# Substitutions at the interface of a minibinder with a DUF885 protein

## The starting design and its pose

The starting design is a 93-residue, four-helix minibinder modelled against a DUF885 domain-containing protein from Micromonosporaceae.

Target sequence: MWVTGGHYQAWADFLERWAAGERLDPAGLPRLVRDDFAADSWARLADRITGALDDRMVAWSRTLSRELTAAPDEFAAARALNHARWALPPIRELAGAPGLTDELRARLTGMVDDAIRSVQRQIDEQVWRMRSSGVPRELVEARLRTVRENPLTAVTRGPHVTGDGWAAADPTATPKRRVILD

Starting binder sequence: MSKISKLYKEVRKKLEELGQPNFLNMINEQIFGLVDYIEDEEEVEKATKEYKEFVTEYLEELEKEYGFKISEELKELIIELFKEAVKRILKNQ

Backbone model:
Amino acid sequence: MWVTGGHYQAWADFLERWAAGERLDPAGLPRLVRDDFAADSWARLADRITGALDDRMVAWSRTLSRELTAAPDEFAAARALNHARWALPPIRELAGAPGLTDELRARLTGMVDDAIRSVQRQIDEQVWRMRSSGVPRELVEARLRTVRENPLTAVTRGPHVTGDGWAAADPTATPKRRVILD
Amino acid sequence: MSKISKLYKEVRKKLEELGQPNFLNMINEQIFGLVDYIEDEEEVEKATKEYKEFVTEYLEELEKEYGFKISEELKELIIELFKEAVKRILKNQ
Repeated sequence: MWVTGGHYQAWADFLERWAAGERLDPAGLPRLVRDDFAADSWARLADRITGALDDRMVAWSRTLSRELTAAPDEFAAARALNHARWALPPIRELAGAPGLTDELRARLTGMVDDAIRSVQRQIDEQVWRMRSSGVPRELVEARLRTVRENPLTAVTRGPHVTGDGWAAADPTATPKRRVILD
Repeated sequence: MSKISKLYKEVRKKLEELGQPNFLNMINEQIFGLVDYIEDEEEVEKATKEYKEFVTEYLEELEKEYGFKISEELKELIIELFKEAVKRILKNQ
């Protein structure tokens, strides 16, 4: 019985907008039931979800590596790590979306967690390679310490909301102060 | 070494002496989240005017949550670090 063309399309439309960087809540996506799909349609949808996550993880990793390489001091390095950590919730939310089947959700969350750990190891290696570029040992050690003090897996608490005088930043938001950040 | 770099290193050192190096990450989250994720210049301007009160209240909540005291010296350093972070961002506009 064919019942799910609308569900496929809702996920496909969401993924296209999500991949373009739009702020979206995956909790609203329709629940996927594997038996409601033809096998090839299921495989294509699962591959699209996986590919969107993978592409965003690659871009995320490249941005963090570039910002750390360019950071002129430990404050800037800490800032790069904070930006990277704040970019993870949208990725984790899609990988853990309640509309996914249990099997697919487990696979995608595992894939994302493994990639984060792999990137953490890659950053450590990148910092040690600074020694080969002539950076003094003390500065390499300071950078490694900054990386270790700002782990990508740290719990994100978000800015504290303290009343009328301050707007809280949404920790899942893409930074909006692009013109100010140089 | 820039002023913000000196302040960052001093705050890090004092948090380590307290046995609380992980609080640096939480303090960074407040600074960078506020500065990097505010939607417009009026929000930045308000934050700059009120930053001392905001940071003090946040630090008091950390003290309550984790059951330790942050020295007045360390609180002042954290407030100054926030001020210098905002200045750095606004200067580059």

All structures here, and every verdict on whether a substitution strengthens, weakens or maintains binding, come from computation and not from measurement.

Binder helix 2 runs through the middle of the site. Its Glu29 forms a salt bridge with target Arg85, its Asp36 forms another with target Arg79, and between them its Phe32 lies against the target helix bearing both arginines. Near the start of that helix, target Phe75 is surrounded by binder Ile4, Tyr8, Phe32, Leu81 and Ala85, while nearby target Asp73 pairs with binder Arg88. On the other side, binder helices 2 and 3 meet the target loop running from Arg157 to Trp166.

Each step makes one substitution in the baseline, meaning the best design up to that point.

## The Phe75 patch and the flanks of helix 2

The first step changes binder Leu81 to Glu in helix 4, and predicted binding is weaker. The leucine rests against target Phe75, whereas the variant cannot be placed on the target with confidence. A likely reason is that a carboxylate is costly to remove from water and gains little beside an aromatic ring. Leu81 stays.

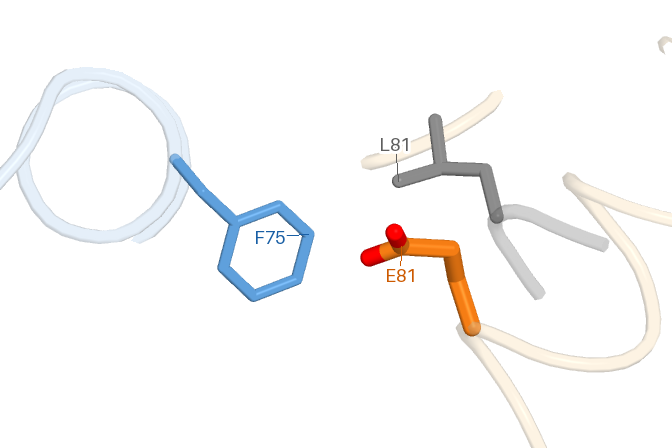
Binder Leu81 to Glu beside target Phe75, with the variant laid onto the earlier pose, the old side chain in gray, the new one in orange and the target residue in blue. These views use one predicted model apiece and draw its polar contacts as dashes; only those that persist from model to model count as bonds in the text.

Changing binder Asn28 to Val in helix 2 leaves predicted binding about the same. The asparagine hydrogen-bonds to target Asn150; valine has no polar group to do so and finds no lasting partner. As the pose shifts, binder Arg12 loses its hydrogen bond to target Thr146 and binder Ile89 meets target Arg79. The bond to Asn150 thus appears dispensable, and the baseline is unchanged.

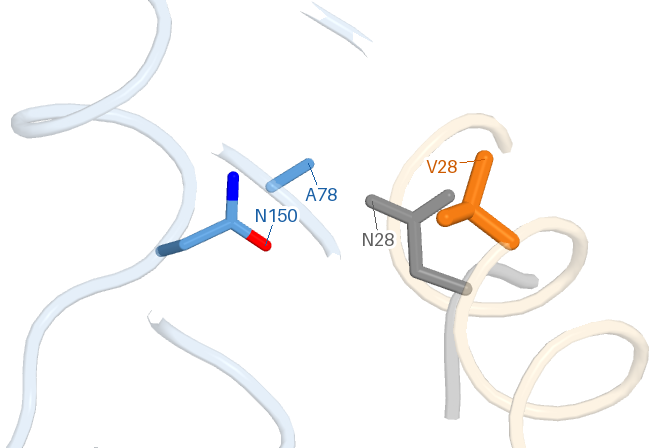
Binder Asn28 to Val, with target Ala78 and Asn150.

Further along helix 2, binder Tyr37 to Trp makes no clear difference to predicted binding. Tyrosine lies against target Trp86 and Ala169, while tryptophan, in a shifted pose, only grazes target Asp170, Thr174 and Arg177. A larger ring generally pays off when its extra surface is buried, which does not seem to happen here. Tyr37 is retained.

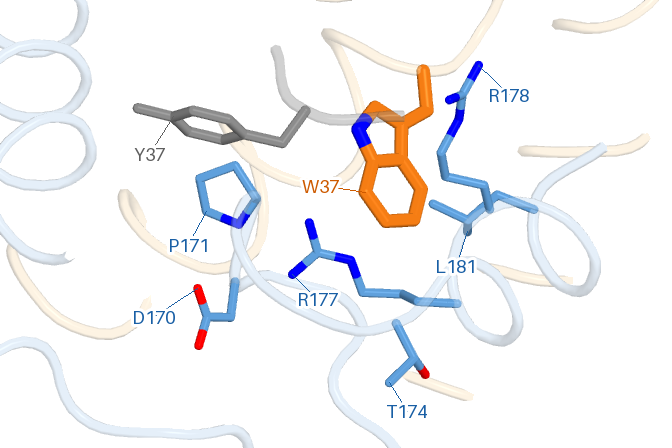
Binder Tyr37 to Trp near target Asp170, Thr174 and Arg177, with the old binder laid onto the new pose.

## The target loop from Arg157 to Trp166

With binder Tyr66 changed to Asp in helix 3, predicted binding is essentially unaltered. The tyrosine only brushes target Arg157. Aspartate could in principle pair with that arginine, but the pose moves and no persistent contact forms, so a nearby opposite charge is no guarantee of a salt bridge. The substitution is set aside.

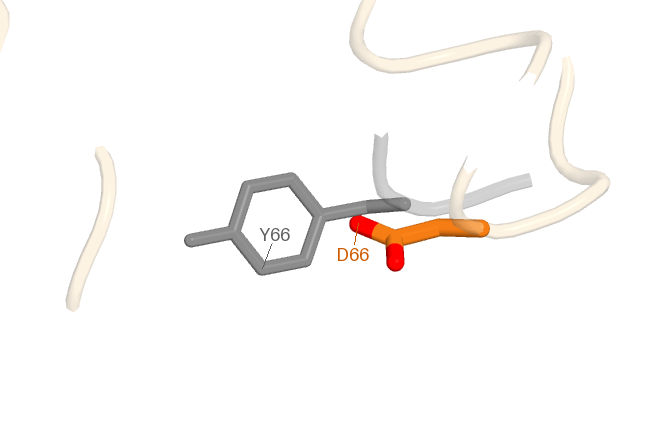
Binder Tyr66 to Asp, with the old binder laid onto the new pose and no target residue near enough to draw.

The next step takes binder Gln30 to Phe in helix 2 and gives stronger predicted binding. Glutamine hydrogen-bonds to the backbone of target Gly158 and His160 and sits against Pro159 and His160. Phenylalanine gives up those bonds and settles against target Trp166. The pose adjusts, with binder Phe54 and Tyr58 leaving target His160 and binder Asn25 losing its bond to target Arg85.

Burying an aromatic ring against this loop may be worth more than hydrogen bonds for which water competes. Phe30 enters the baseline.

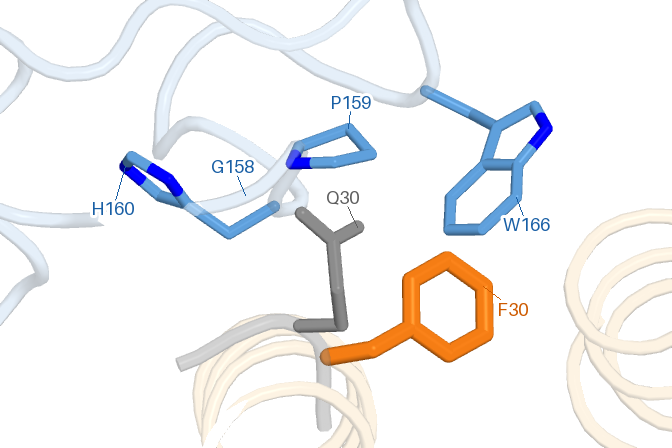
Binder Gln30 to Phe, with target Gly158, Pro159, His160 and Trp166.

## Around the target stretch from Asp73 to Trp86

Binder Leu81 to Asp, in helix 4, makes predicted binding much weaker. Leucine's contact with target Phe75 gives way to a complex with no reliable arrangement. Both acidic replacements now point to a need for a nonpolar side chain beside that ring, although their penalties refer to different baselines. Leucine is kept.

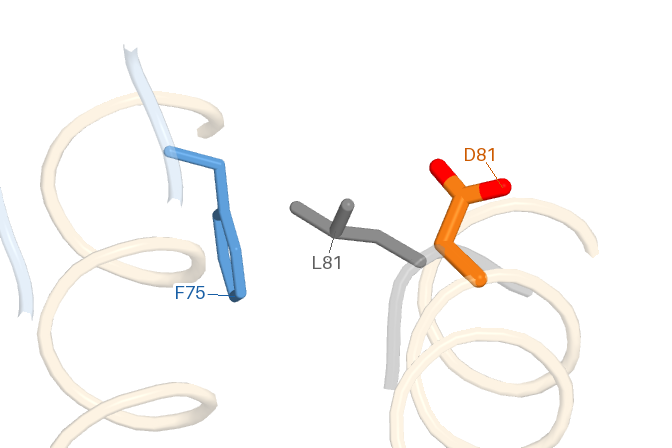
Binder Leu81 to Asp beside target Phe75, with the variant laid onto the earlier pose.

When binder Asp36 is changed to Trp in helix 2, predicted binding is far weaker. In the baseline, the aspartate forms a salt bridge with target Arg79, hydrogen-bonds to His83 and fits against His83 and Pro175. The variant has no trustworthy pose, so its contacts cannot be read. Removing the charge and adding a bulky ring plausibly both contribute, and the substitution is dropped.

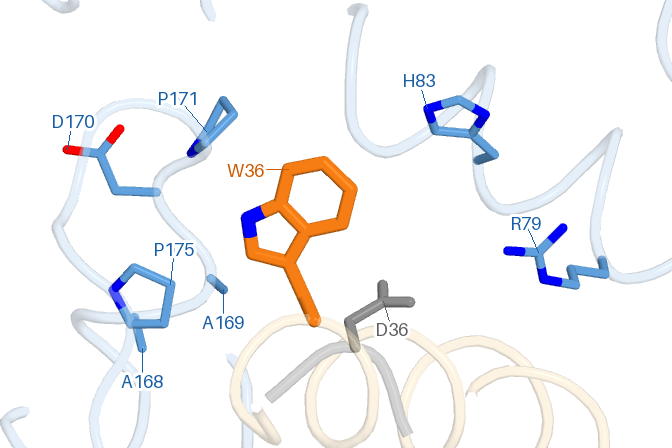
Binder Asp36 to Trp, with target residues including Arg79, His83 and Pro175.

Substituting binder Glu29 to Gln, also in helix 2, weakens predicted binding. Glutamate pairs with target Arg85, leans on Trp86 and accepts a hydrogen bond from the Arg157 backbone. Glutamine still touches Arg85 and hydrogen-bonds to target Trp86 and the backbone of Val155 and Arg157, and the shifted pose even restores the bonds made by binder Asn25 and Asn28. These neutral contacts apparently do not repay the loss of the salt bridge. Glu29 remains.

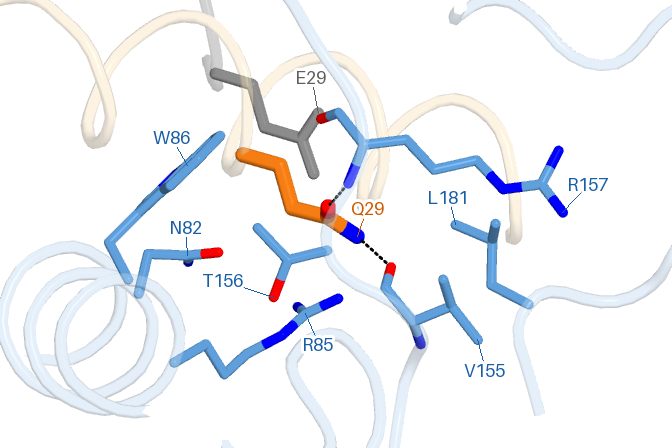
Binder Glu29 to Gln, with target residues including Arg85, Trp86, Val155, Thr156 and Arg157.

In helix 3, binder Tyr58 to Trp leaves predicted binding roughly where it was. By this point the tyrosine makes only glancing contact with target Pro159, and tryptophan holds no consistent contact as the pose moves. The position seems too peripheral for ring size to matter, and the baseline keeps tyrosine.

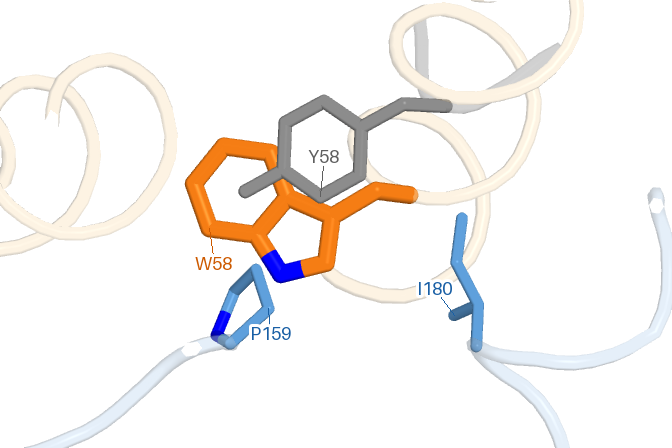
Binder Tyr58 to Trp, with target Pro159 and Ile180.

The step from binder Arg88 to Lys in helix 4 produces much weaker predicted binding. Arginine forms a salt bridge with target Asp73, and although lysine preserves the charge, the variant has no dependable placement. Arginine's longer reach and flat guanidinium group, which can engage both oxygens of a carboxylate, may be what matters. That contact alone does not readily explain so large a loss. Arg88 stays.

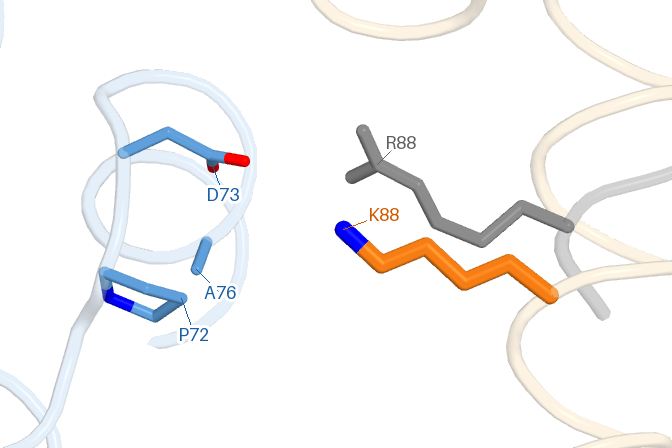
Binder Arg88 to Lys, with target Pro72, Asp73 and Ala76.

## Helix 2 opposite target Arg79 and Arg85

Changing binder Phe32 to Tyr results in weaker predicted binding. Phenylalanine lies among target Phe75, Ala78, Arg79, Asn82 and Trp86, of which tyrosine keeps only Phe75 and Arg79. In the altered pose, binder Lys9 gains a salt bridge with target Glu138, but binder Glu16 loses one with target Arg145 and binder Glu29 releases the target Arg157 backbone. The added hydroxyl may be hard to accommodate in this space. The variant is not carried forward.

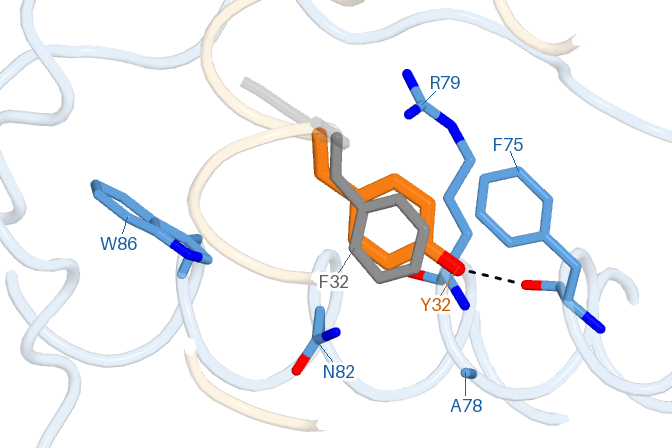
Binder Phe32 to Tyr, with target Phe75, Ala78, Arg79, Asn82 and Trp86.

With binder Asp36 changed to Val, predicted binding is weaker. The aspartate's links to target Arg79 and His83 disappear, valine makes no regular contact in their place, and the shifted pose separates binder Glu16 from target Arg145. Since a small nonpolar residue and a large one both lose ground, the carboxylate itself probably matters. Asp36 is retained.

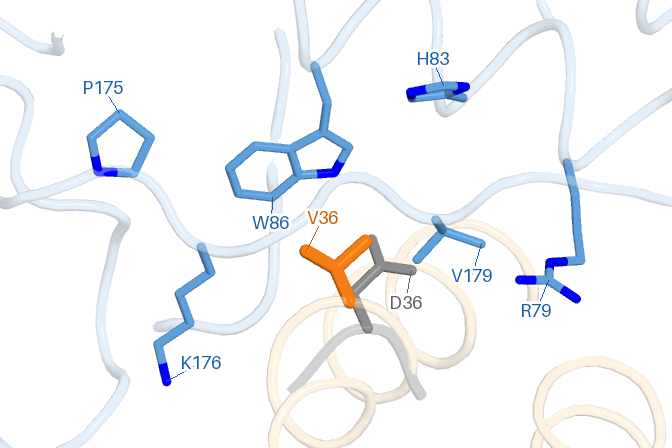
Binder Asp36 to Val, with target residues including Arg79, His83 and Pro175.

Binder Phe32 to Asn strengthens predicted binding. The ring's broad contact is replaced by a focused one, in which asparagine lies against target Arg79 and hydrogen-bonds to it. The pose also shifts to bring binder Asn28 against target Phe75. Together with the tyrosine result, this suggests that a compact polar group suits the position better than an aromatic ring, even one that touches more of the target. Asn32 joins Phe30 in the baseline.

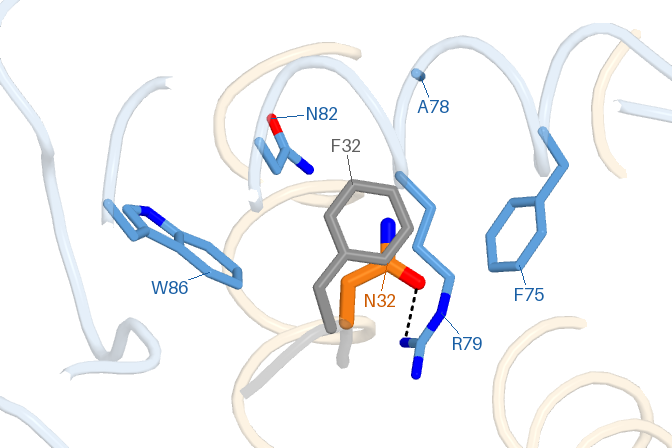
Binder Phe32 to Asn, with target Phe75, Ala78, Arg79, Asn82 and Trp86.

Shortening binder Glu29 to Asp makes predicted binding far weaker. In this baseline, glutamate pairs with target Arg85, rests against Asn82 and Trp86, and hydrogen-bonds to Trp86. Aspartate keeps the salt bridge and still touches Trp86, but its hydrogen bond goes to Asn82. The pose moves, parting binder Phe30 from target Trp166 and binder Asn28 from target Phe75, while binder Glu65 pairs with target Arg157.

One reading is that the shorter acid reaches Arg85 only at the expense of packing elsewhere. Given the glutamine result, both charge and length seem to count, and Glu29 stays.

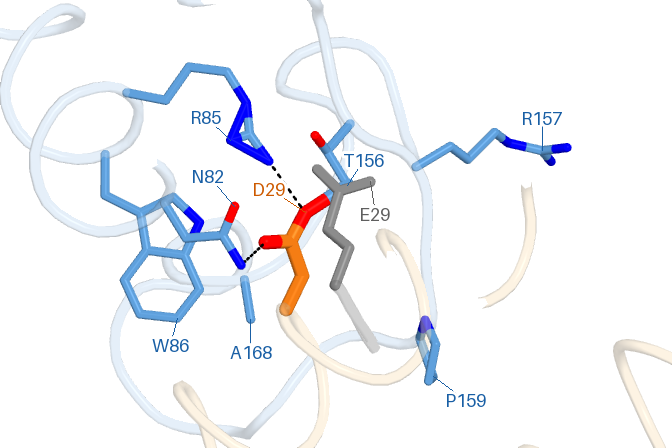
Binder Glu29 to Asp, with target residues including Asn82, Arg85, Trp86 and Arg157.

After the substitution of binder Asn32 to Arg, predicted binding is much weaker. Asparagine hydrogen-bonds to target Arg79, whereas the arginine variant yields no convincing pose. A long cationic side chain would plausibly crowd the site and repel Arg79, consistent with a preference for a small neutral group here. Asn32 is kept.

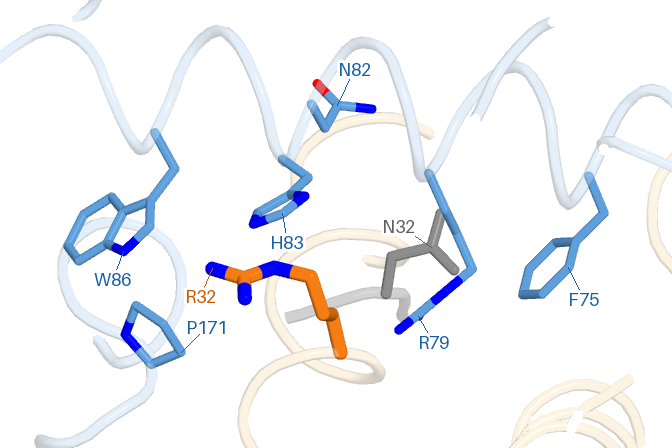
Binder Asn32 to Arg, with target residues including Phe75, Arg79, Asn82, His83 and Trp86.

## The rim formed by helices 3 and 4

Changing binder Ile89 to Asn in helix 4 gives stronger predicted binding. Isoleucine simply rests against target Arg79, while asparagine hydrogen-bonds to it. Elsewhere, binder Phe54 gains contact with target Pro175 and binder Asn28 leaves target Phe75. The amide probably complements the arginine's charged end better than a hydrocarbon does, adding to the polar surroundings supplied by binder Asn32 and Asp36. Asn89 enters the baseline.

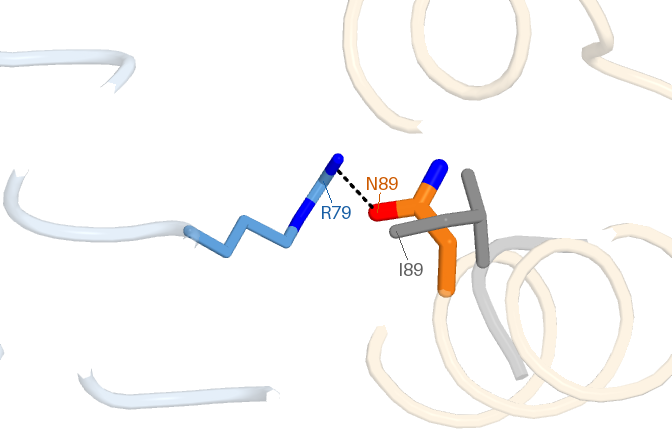
Binder Ile89 to Asn, with target Arg79.

Binder Ala47 to Phe, in helix 3, has no appreciable effect on predicted binding. Alanine has no stable partner on the target. Phenylalanine reaches target Ile180 and Leu181, but binder Phe54 comes away from target Pro175, so one nonpolar contact may merely be traded for another. Ala47 remains.

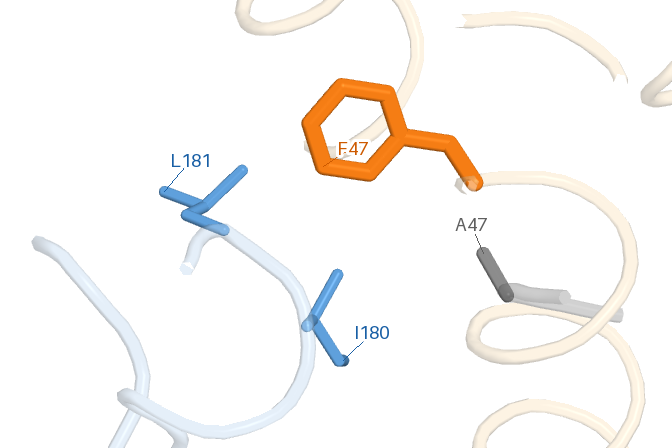
Binder Ala47 to Phe, with target Ile180 and Leu181.

## The interface as a whole

The best design of the series carries Gln30 to Phe, Phe32 to Asn and Ile89 to Asn. Its predicted binding is far stronger than that of the starting design, and its interface is modelled with confidence.

Final binder sequence: MSKISKLYKEVRKKLEELGQPNFLNMINEFINGLVDYIEDEEEVEKATKEYKEFVTEYLEELEKEYGFKISEELKELIIELFKEAVKRNLKNQ

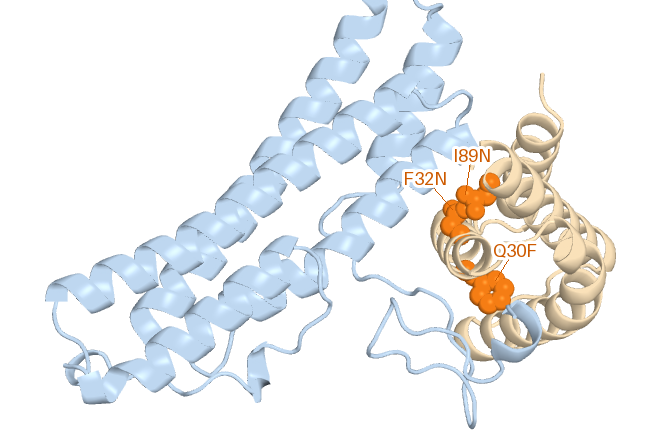
The whole final complex, with the target in pale blue, the binder in pale orange and the side chains that differ from the start as orange spheres.

The predictions favor a nonpolar enclosure for target Phe75, provided by binder Ile4, Tyr8, Leu81 and Ala85, with arginine at binder position 88 to engage target Asp73. They also favor phenylalanine over glutamine at binder position 30, facing the target loop. That ring meets target Trp166 when introduced and Pro159 in the final model, so its exact partner is less certain.

Around target Arg79 and Arg85, the predictions favor polar side chains of suitable length. Arg85 is best served by glutamate at binder position 29, and Arg79 by aspartate at 36 together with asparagines at 32 and 89. The substitutions tried at binder positions 28, 37, 47, 58 and 66 make little predicted difference. The binder residues to avoid, on this computed evidence, are acids at 81, lysine at 88, a neutral amide or shorter acid at 29, nonpolar side chains at 36, and aromatic rings or arginine at 32.